Fitting a nanobody to a glutamate-rich site on a NUDIX protein

The chemical problem at this site is a surface crowded with glutamates, with a few basic and aromatic side chains among and beside them. Carboxylates are costly to strip of water, so a binder that covers them has to offer something in return. The target is a NUDIX domain-containing protein from Planctomycetota, possibly a single domain of it, and the binder is a 118-residue nanobody. All structures and binding effects described here come from computation, and none has been measured.

Target sequence: MNELPHKIAVLCYLYDHAGRVLLLHRRQMPNAGMYSPIGGKLHESEGEGPHECALREIEEEIGLALSYDEIHLTGIVTERAYEHQTHWMMFLFEVTRPVRHDELKWTEFREGVLEWVPLEDVPGLDIPSTDREVMWPLVQQHRGGGFFMAHIDWGADELSWRLVESSQAE

Starting nanobody: EVQLQESGGGLVQAGGSLRLSCAASGSLSNIFYMGWYRQAPGKQREVVAVIFSDGSTRYVDSVKGRFTISRDNAKNTVYLQMNSLKPEDTAVYYCNVKKRNLYGGREWGKGTLVTVSS

Folding the sequences together gives this model.
């Protein structure tokens, strides 16, 4: 069996004042046609840290320059053998203040279209099964300063996962 | 340490086109993006379009489909092709470079005036 590549990415969850989350309706692979939070891969050859990457991806994707104290690492998710192709390590961030709609400098670009989605509608969107079953519920449960770590395993052709660590905001 | 020189502004009728140029010189390593901002009288400076070091582009919604940002790496020059101009596009247009967070820094050109008559 060939070794699978291991990639590192960030996911960033931004909320408005009215109970909506910012999602990208994707136009390009992976997951073309699905919804996801904004984010992207670390620039690993440059030694980029996850917090640096989150700030960079937010500025690139929506044009908003945030500071380190405006983001919080809500979780780490490791994923074995997604689609039998890739191991992932994902750092999940929340923006710690509401974002106004007029702070988005652009909403449509080659990668997709940004949409403000009511929180209650997210489970009904076309999103990856790992987001629906694992990441979205855990992010919501730990929102507001909590932290979790979870492991997702595709080794038996079924999604299995475990909550490894969890703490709630005080 | 980065010097920026804009050109190409002027007076044009609504529906017309202009092409702005921004030649960059000096220390050009570690650039996050180059781009164009504009400031209309009595308003805050706002971003118009940016081109990132990997070639990806972003546009504010009000200019999407009408403006195109591009780069000539051999000349270290960034262009803004502005089509279907409207009176609301009247502003001083500034070229801008931003370096990566660890290297900080944002540099501005002196600006070039674009006036779109009705």
């Amino acid at each position: 069996m060939n070794e699978l590549p291991h990639k590192i990415a960030v996911l960033c969850y931004l909320y408005d004042h009215a109970g909506r989350v910012l999602l990208l309706h994707r136009r390009q692979m992976p997951n073309a046609g699905m919804y996801s939070p904004i984010g992207g891969k670390l620039h690993e050859s440059e030694g980029e840290g996850p917090h640096e990457c989150a700030l960079r991806e937010i500025e690139e994707e929506i044009g908003l320059a945030l500071s380190y104290d405006e983001i919080h690492l809500t979780g780490i998710v490791t994923e074995r053998a997604y689609e039998h192709q890739t191991h992932w390590m994902m750092f999940l961030f929340e923006v710690t203040r509401p974002v106004r709609h007029d702070e988005l400098k652009w909403t449509e670009f080659r990668e997709g279209v940004l949409e403000w989605v009511p929180l209650e509608d997210v489970p009904g969107l076309d999103i990856p099964s790992t987001d629906r079953e694992v990441m979205w519920p855990l992010v919501q449960q730990h929102r507001g300063g909590g932290f979790f770590m979870a492991h997702i395993d595709w080794g038996a052709d079924e999604l299995s996962w475990r909550l490894v660590e969890s703490s709630q905001a005080e | 340490e980065v010097q920026l020189q804009e050109s190409g502004g002027g007076l044009v009728q609504a529906g017309g086109s202009l092409r702005l140029s921004c030649a960059a010189s000096g220390s050009l390593s570690n650039i996050f993006y180059m781009g164009w901002y504009r400031q209309a009288p009595g308003k805050q400076r706002e971003v118009v379009a940016v081109i990132f070091s990997d070639g990806s582009t972003r546009y504010v919604d009000s200019v999407k489909g009408r403006f195109t940002i591009s780069r000539d790496n051999a000349k270290n020059t960034v262009y803004l092709q502005m089509n279907s101009l409207k009176p609301e596009d009247t502003a001083v247009y500034y070229c801008n470079v931003k370096k990566r967070n660890l290297y900080g820094g944002r540099e501005w050109g002196k600006g070039t005036l674009v006036t779109v008559s009705s």

Residues are numbered sequentially along each chain, not by an antibody scheme. In the starting model, the binder's CDR1 and CDR3 face helical target residues, among them Glu46, Glu52, Arg56, Glu59 and Glu60. CDR2 also reaches Glu60 and, with the framework, covers a target loop bearing Lys105, Trp106 and Phe109. Each variant is made from the current lead, the best design up to that point, and is compared with it.

1. F32N puts a small amide in CDR1, where the binder's Phe32 rests against the target's Arg56, Glu59 and Glu60. The result is a predicted loss, and the model cannot place the variant reliably. A ring can lie across an arginine and the carbon stems of glutamates, and asparagine probably offers too little surface for that job.

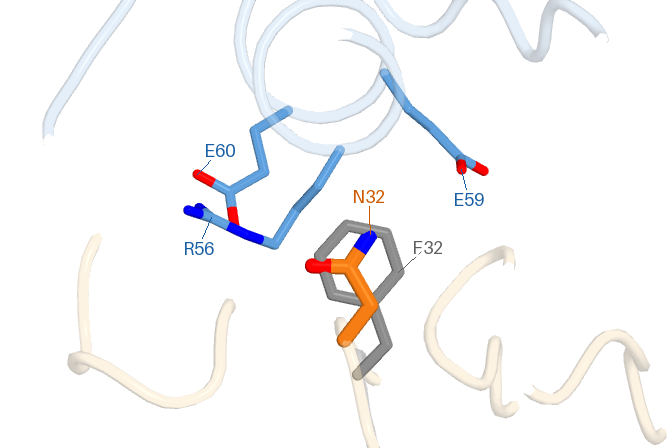
F32N beside target Arg56, Glu59 and Glu60, with the old side chain in gray, the new one in orange and target residues in blue. In every panel, a dashed line is a polar contact in that particular model; the discussion ignores those that don't recur across predictions.

2. Y33D+F52L+D54N+R58Y alters CDR1 and CDR2 together. Tyr33 grazes the target's Glu59, Phe52 leans on Glu60, and Asp54 sits near that same negative charge. Arg58 hydrogen-bonds to the Glu60 backbone and lies against target Trp106 and Phe109. Computed binding goes down, with no dependable pose. Removing the Asp54 charge looks helpful on paper, but the variant also puts an acid near Glu59 and gives up Arg58. Those effects cannot be separated.

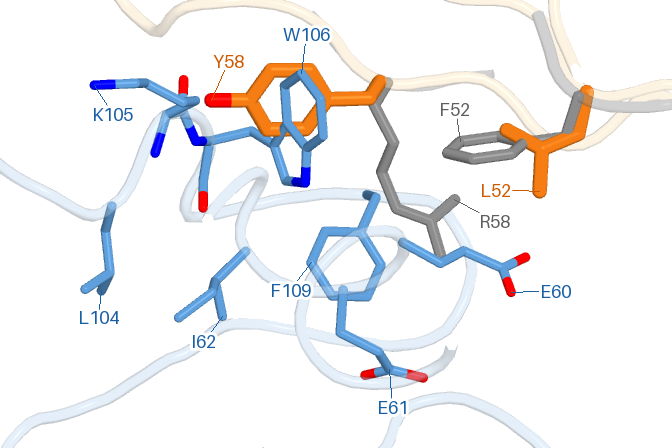
R58Y and F52L overlaid on the earlier pose, with target Glu60, Trp106 and Phe109.

3. F32Y adds only a hydroxyl to the ring that covers target Arg56, Glu59 and Glu60. The variant is predicted to bind worse, and its placement is uncertain. Aromatic character alone is evidently insufficient, perhaps because a polar tip is poorly accommodated here.

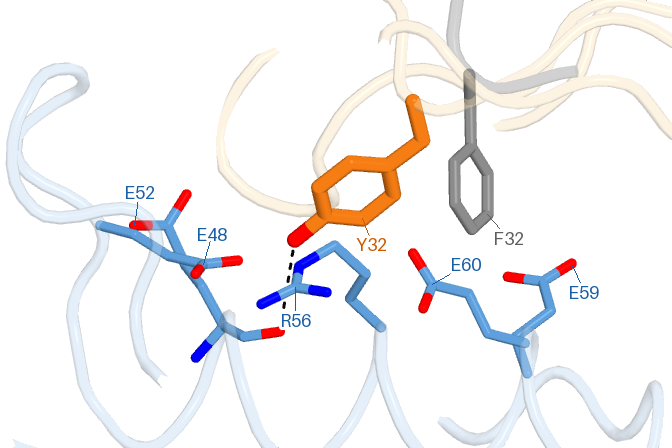
F32Y with target Glu48, Glu52, Arg56, Glu59 and Glu60.

4. Y103L replaces a CDR3 tyrosine that has no lasting contact with the target. The modelled interface deteriorates, and no convincing pose emerges. The contacts do not explain this, though an effect on loop shape is possible.

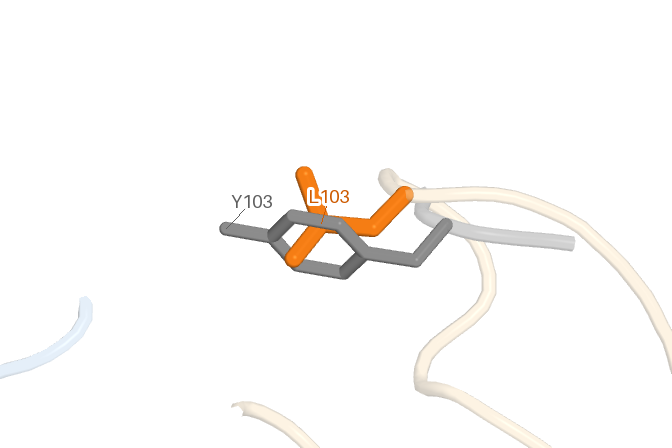
Y103L, with no target residue close enough to draw.

5. Y33H puts a smaller, more polar ring in place of the CDR1 tyrosine that just reaches target Glu59. This is a predicted loss, without a trustworthy model of the complex. Tyr33 may matter more than its light contact suggests, and histidine might lack the reach to stand in for it.

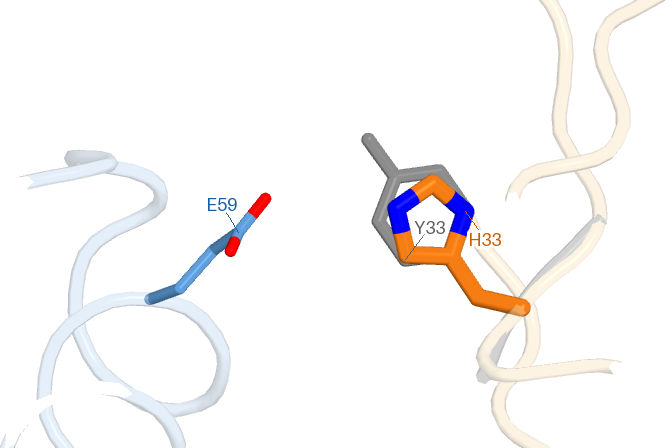
Y33H overlaid on the earlier pose, near target Glu59.

6. R58P changes the CDR2 arginine that links the target's Glu60 backbone to its Trp106 and Phe109. Computed binding falls, and the docking becomes unreliable. Proline has neither the long side chain nor the hydrogen-bond donors of arginine, and it may also distort the binder's strand.

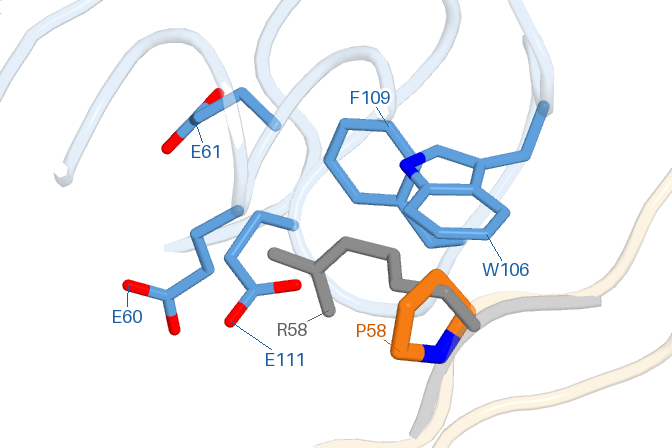
R58P overlaid on the earlier pose, with target Glu60, Trp106 and Phe109.

7. F52V shrinks the CDR2 side chain that presses on target Glu60. The modelled interface improves, and this variant becomes the current lead. Val52 still meets Glu60, while the binder's Ser53 now hydrogen-bonds to that glutamate, with backbone involvement too. Asp54 is no longer close to Glu60. Tyr33 settles against target Glu59 as Phe32 and Lys98 stop packing there. The smaller residue probably lets CDR2 seat itself so that the carboxylate finds polar partners.

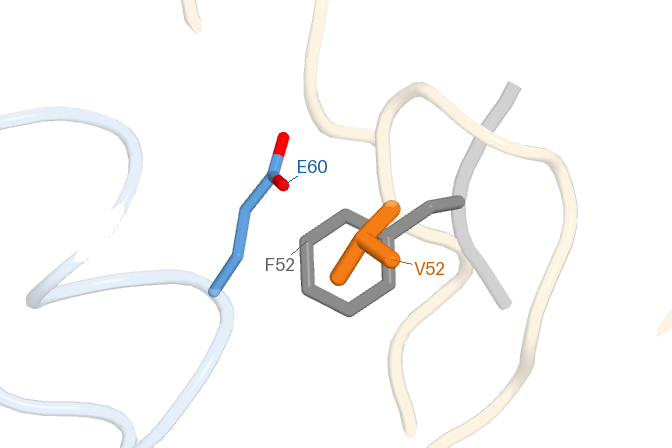
F52V next to target Glu60.

8. F32L substitutes an aliphatic side chain for the CDR1 ring, which now rests mainly on target Arg56. The predicted loss is large, and no credible pose remains. Leucine is hydrophobic but has no flat face, which suggests that stacking against the arginine is part of what this position supplies.

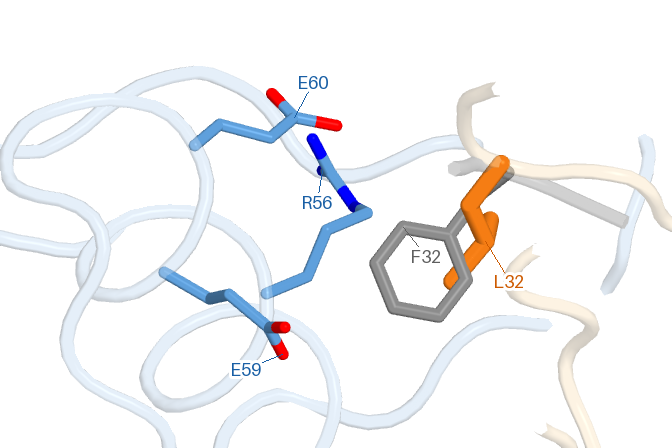
F32L with target Arg56, Glu59 and Glu60.

9. R100Y removes a positive charge from CDR3. In the current lead, Arg100 forms salt bridges with target Glu46 and Glu48 and hydrogen-bonds to His43, but it also lies near the target's Arg56. The variant is predicted to bind better and is carried forward. Tyr100 keeps the hydrogen bond and lies against His43, Glu46 and Glu48. Broad packing without repulsion from Arg56 seems to outweigh the lost salt bridges, so even an acidic patch does not always call for a cation.

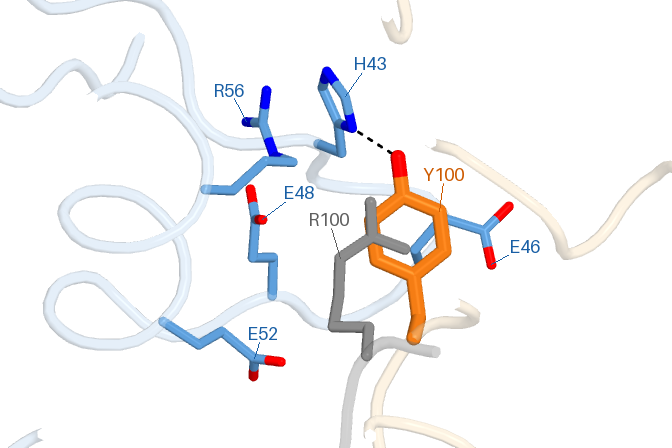
R100Y among target His43, Glu46, Glu48 and Arg56.

10. Y103E places an acid at the CDR3 position where tyrosine makes no persistent target contact. Computed binding goes up, and the edit joins the current lead. Glu103 makes no persistent contact either, so the contacts give no explanation. Since leucine fared worse in an earlier background, simply removing the ring is unlikely to be the reason.

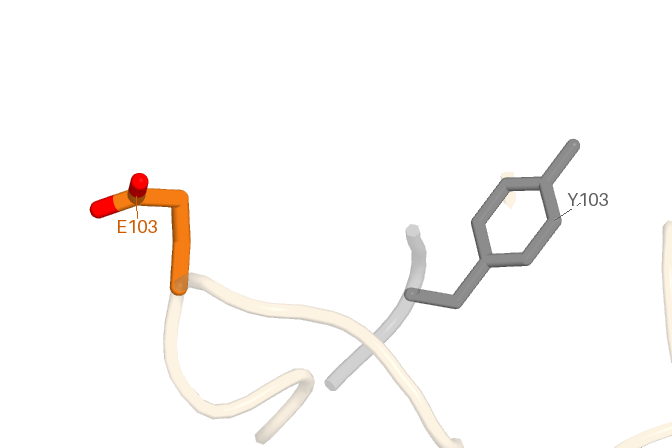
Y103E with the old binder overlaid on the new pose and no target residue near enough to draw.

11. F32Q+R58F+N101Y+L102M touches every CDR. Phe32 lies on target Arg56, and Arg58 spans the Glu60 backbone, Trp106 and Phe109. Asn101 and Leu102 brush target Glu52, with Leu102 also near Tyr68. The modelled interface deteriorates sharply, leaving no reliable pose. Changes at 32 and 58 have each been costly alone and are the natural suspects, but this variant cannot assign blame.

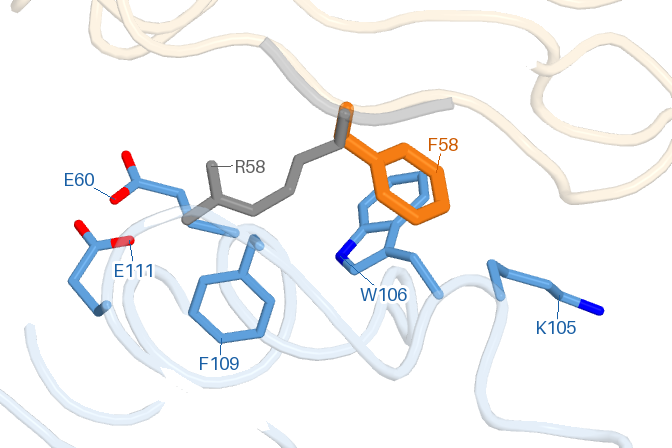
R58F overlaid on the earlier pose, with target Glu60, Trp106 and Phe109.

12. F32W enlarges the CDR1 ring that sits on target Arg56. Computed binding is essentially unchanged, so the current lead keeps Phe32. Tryptophan extends over Glu59 and Glu60 as well, though the wider coverage brings no clear benefit. Its being tolerated, unlike asparagine, leucine or tyrosine, fits a preference for a flat ring without a hydroxyl at its tip.

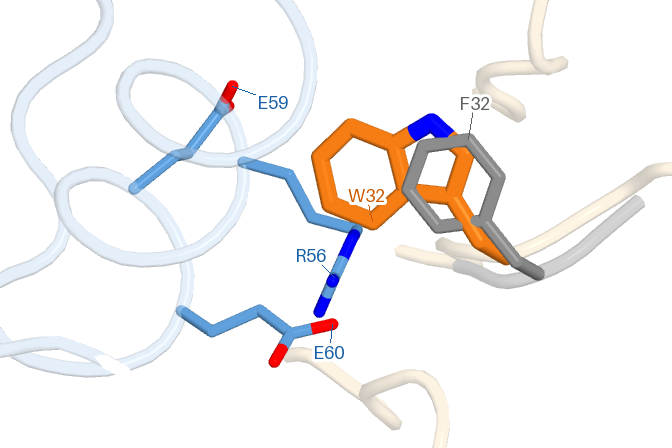
F32W against target Arg56, Glu59 and Glu60.

13. Y59D+Y100V+L102I+R106L combines a CDR2 edit with changes along CDR3. The binder's Tyr59 skims target Lys105 and Trp106, and its Tyr100 covers His43, Glu46 and Glu48. Leu102 lightly meets Glu52 and Tyr68, and the binder's Arg106 forms a salt bridge with target Glu59. The variant is predicted to bind much worse. Val100 loses His43 and only skims its other neighbours, Ile102 and Leu106 have no stable partner, and Asp59 just reaches Trp106. Phe32 gains packing on target Glu60 and Arg58 a salt bridge to Glu61, but these apparently cannot make up for the weakened CDR3 contacts.

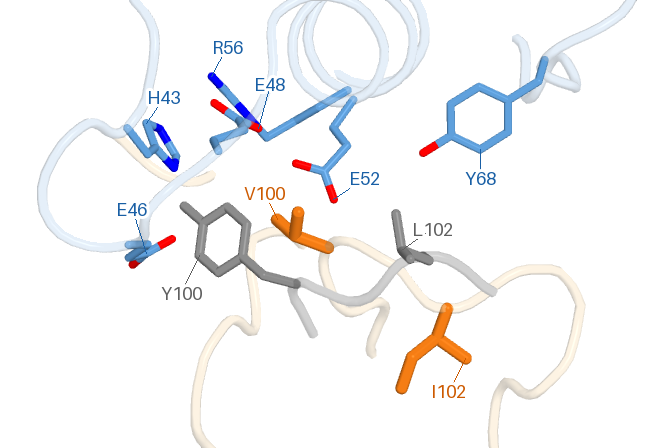
Y100V and L102I with target His43, Glu46, Glu48 and Tyr68.

14. Y33F+S56L+R58Y+L102F makes the binding face more hydrophobic. Tyr33 now hydrogen-bonds to target Glu59 as well as resting on it, and Ser56 in CDR2 has no regular partner. Arg58 holds the Glu60 backbone, Trp106 and Phe109, while Leu102 grazes Glu52 and Tyr68. Computed binding drops steeply, and the pose is unresolved. Losing the Tyr33 hydroxyl and the Arg58 guanidinium could leave target oxygens without donors, although no edit is isolated.

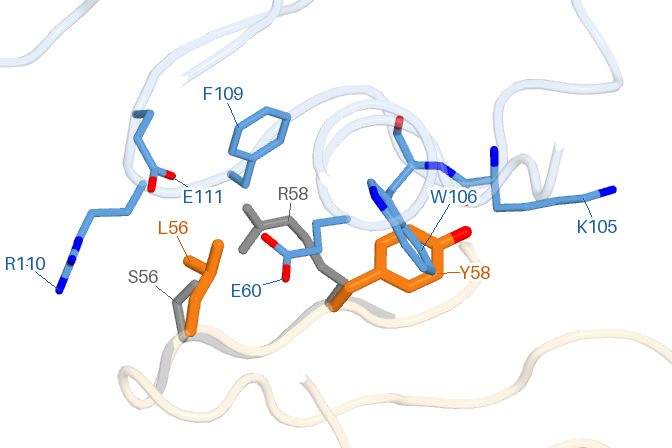
R58Y and S56L overlaid on the earlier pose, with target Glu60, Trp106, Phe109 and Glu111.

15. F32W+Y59K+K98R+N101G again spans all the CDRs. Phe32 rests on target Arg56, the binder's Tyr59 skims Lys105 and Trp106, Lys98 pairs with Glu59, and Asn101 just reaches Glu52. The outcome is a predicted gain, and all four edits enter the current lead. Trp32 covers Arg56, Glu59 and Glu60, Arg98 keeps the salt bridge, and Lys59 remains peripheral. The Gly101 backbone now hydrogen-bonds to Glu52, perhaps because glycine lets the loop approach more closely, while Tyr33 loses its hydrogen bond to Glu59. F32W alone was neutral, so the gain presumably involves the other edits, singly or in combination.

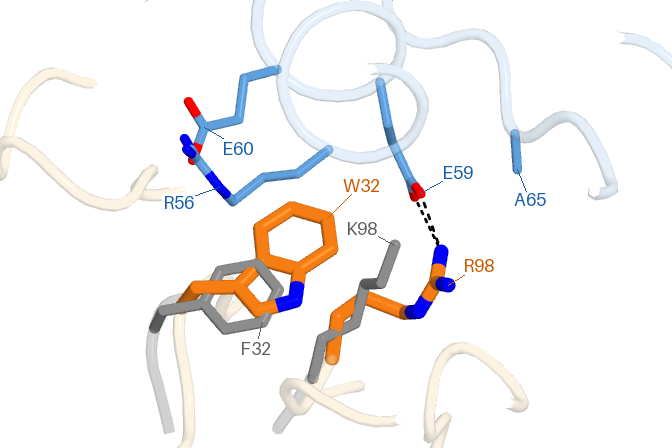
F32W and K98R with target Arg56, Glu59, Glu60 and Ala65.

16. L102I moves the branch point of a CDR3 side chain that only brushes target Glu52 and Tyr68. The variant is predicted to bind about as well, and Leu102 stays. Ile102 shows a backbone hydrogen bond to Tyr68, so an added hydrogen bond need not mean a better design. This also makes L102I an unlikely main cause of the loss in variant 13.

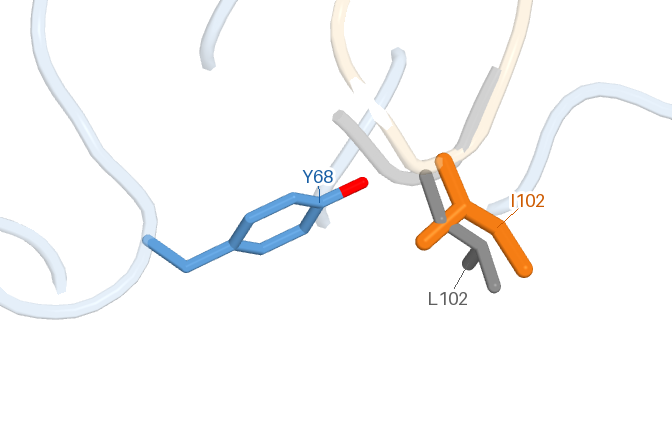
L102I beside target Tyr68.

17. W32F+V52F+G101N+L102P restores three starting residues and adds a proline to CDR3. Trp32 covers target Arg56, Glu59 and Glu60, Val52 meets Glu60, Gly101 bonds to Glu52 through its backbone, and Leu102 grazes Glu52 and Tyr68. A large predicted loss follows. Both phenylalanines keep the packing partners of the residues they replace, Pro102 rests on Glu52 and Leu55, Tyr100 reaches Arg56, and Tyr33 regains its bond to Glu59. However, Asn101 loses hold of Glu52, Ser53 loses its hydrogen bonding to Glu60, and Asp54 shifts from near target Glu111 back toward Glu60. This mirrors variant 7 and suggests that bulk at 52 disrupts the polar arrangement, though the other edits may contribute.

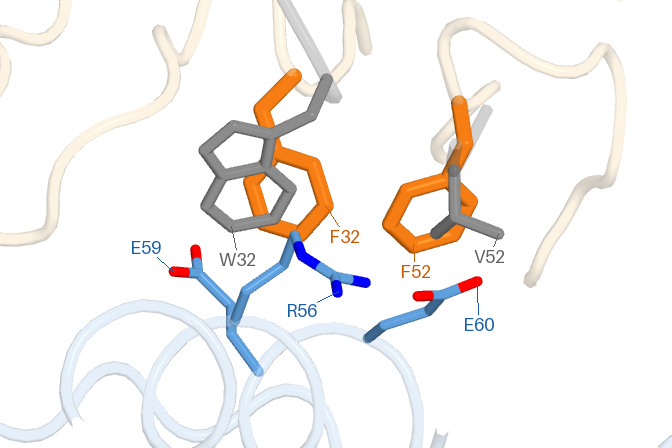
W32F and V52F with target Arg56, Glu59 and Glu60.

18. S29K+Y33I+Y100S+G101L changes CDR1 and CDR3. Ser29 lightly meets target Glu46, Tyr33 rests on Glu59, Tyr100 engages His43, Glu46 and Glu48, and Gly101 hydrogen-bonds to Glu52. The modelled interface deteriorates. Lys29 finds no lasting partner, and Ser100 merely grazes Glu52. Ile33 lies on Glu59 and Glu60, while Trp32 leaves them and picks up Leu55. Leu101 meets Tyr68, Ser53 bonds to His43, and framework Lys64 pairs with target Glu108. The binder appears to shift, and losing the Tyr100 ring and the Gly101 bond plausibly costs more than the new contacts return.

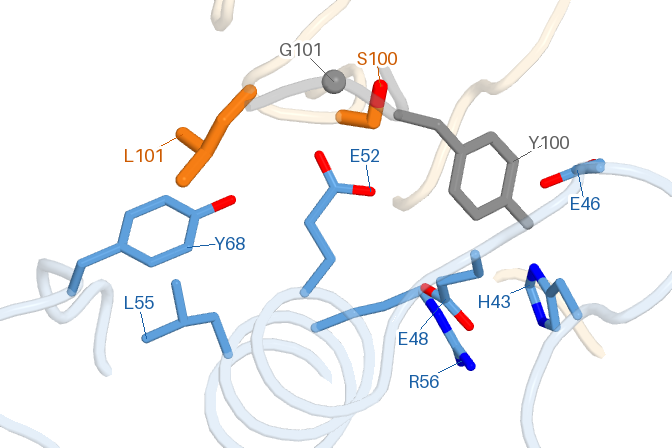
Y100S and G101L with target His43, Glu46, Glu48, Glu52 and Tyr68.

The best design overall is variant 15, which carries F32W+F52V+Y59K+K98R+R100Y+N101G+Y103E relative to the start. It is predicted to bind far better than the starting nanobody, and its interface is modelled with confidence.

Final nanobody: EVQLQESGGGLVQAGGSLRLSCAASGSLSNIWYMGWYRQAPGKQREVVAVIVSDGSTRKVDSVKGRFTISRDNAKNTVYLQMNSLKPEDTAVYYCNVRKYGLEGGREWGKGTLVTVSS

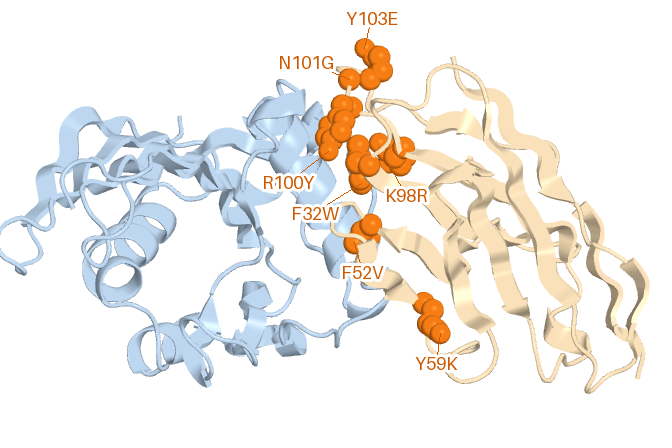
The final complex, with the target in pale blue, the binder in pale orange and side chains that differ from the start as orange spheres.

For this target, the predictions favor ring faces over the charged helical surface, supported by well-placed polar partners. Binder position 32 does best with phenylalanine or tryptophan on target Arg56, and position 100 with tyrosine across His43, Glu46 and Glu48. A compact valine at 52 appears to let Ser53 hydrogen-bond to Glu60. Target Glu59 is met by Tyr33 and by salt bridges from the binder's Arg98 and Arg106, and Gly101 offers its backbone to Glu52, though the support for these last three comes from combined edits. On the target's loop, Arg58 lies against Trp106 and Phe109, with Val47 and Val50 also covering Trp106. Glutamate is favored at binder position 103 for reasons the contacts do not reveal.

The predictions argue against non-aromatic residues or tyrosine at 32, phenylalanine at 52, and arginine at 100, where it approaches target Arg56. Small residues at 100 appear only in variants with lower computed binding, as does every replacement tried for Tyr33 or Arg58, so those side chains are best kept.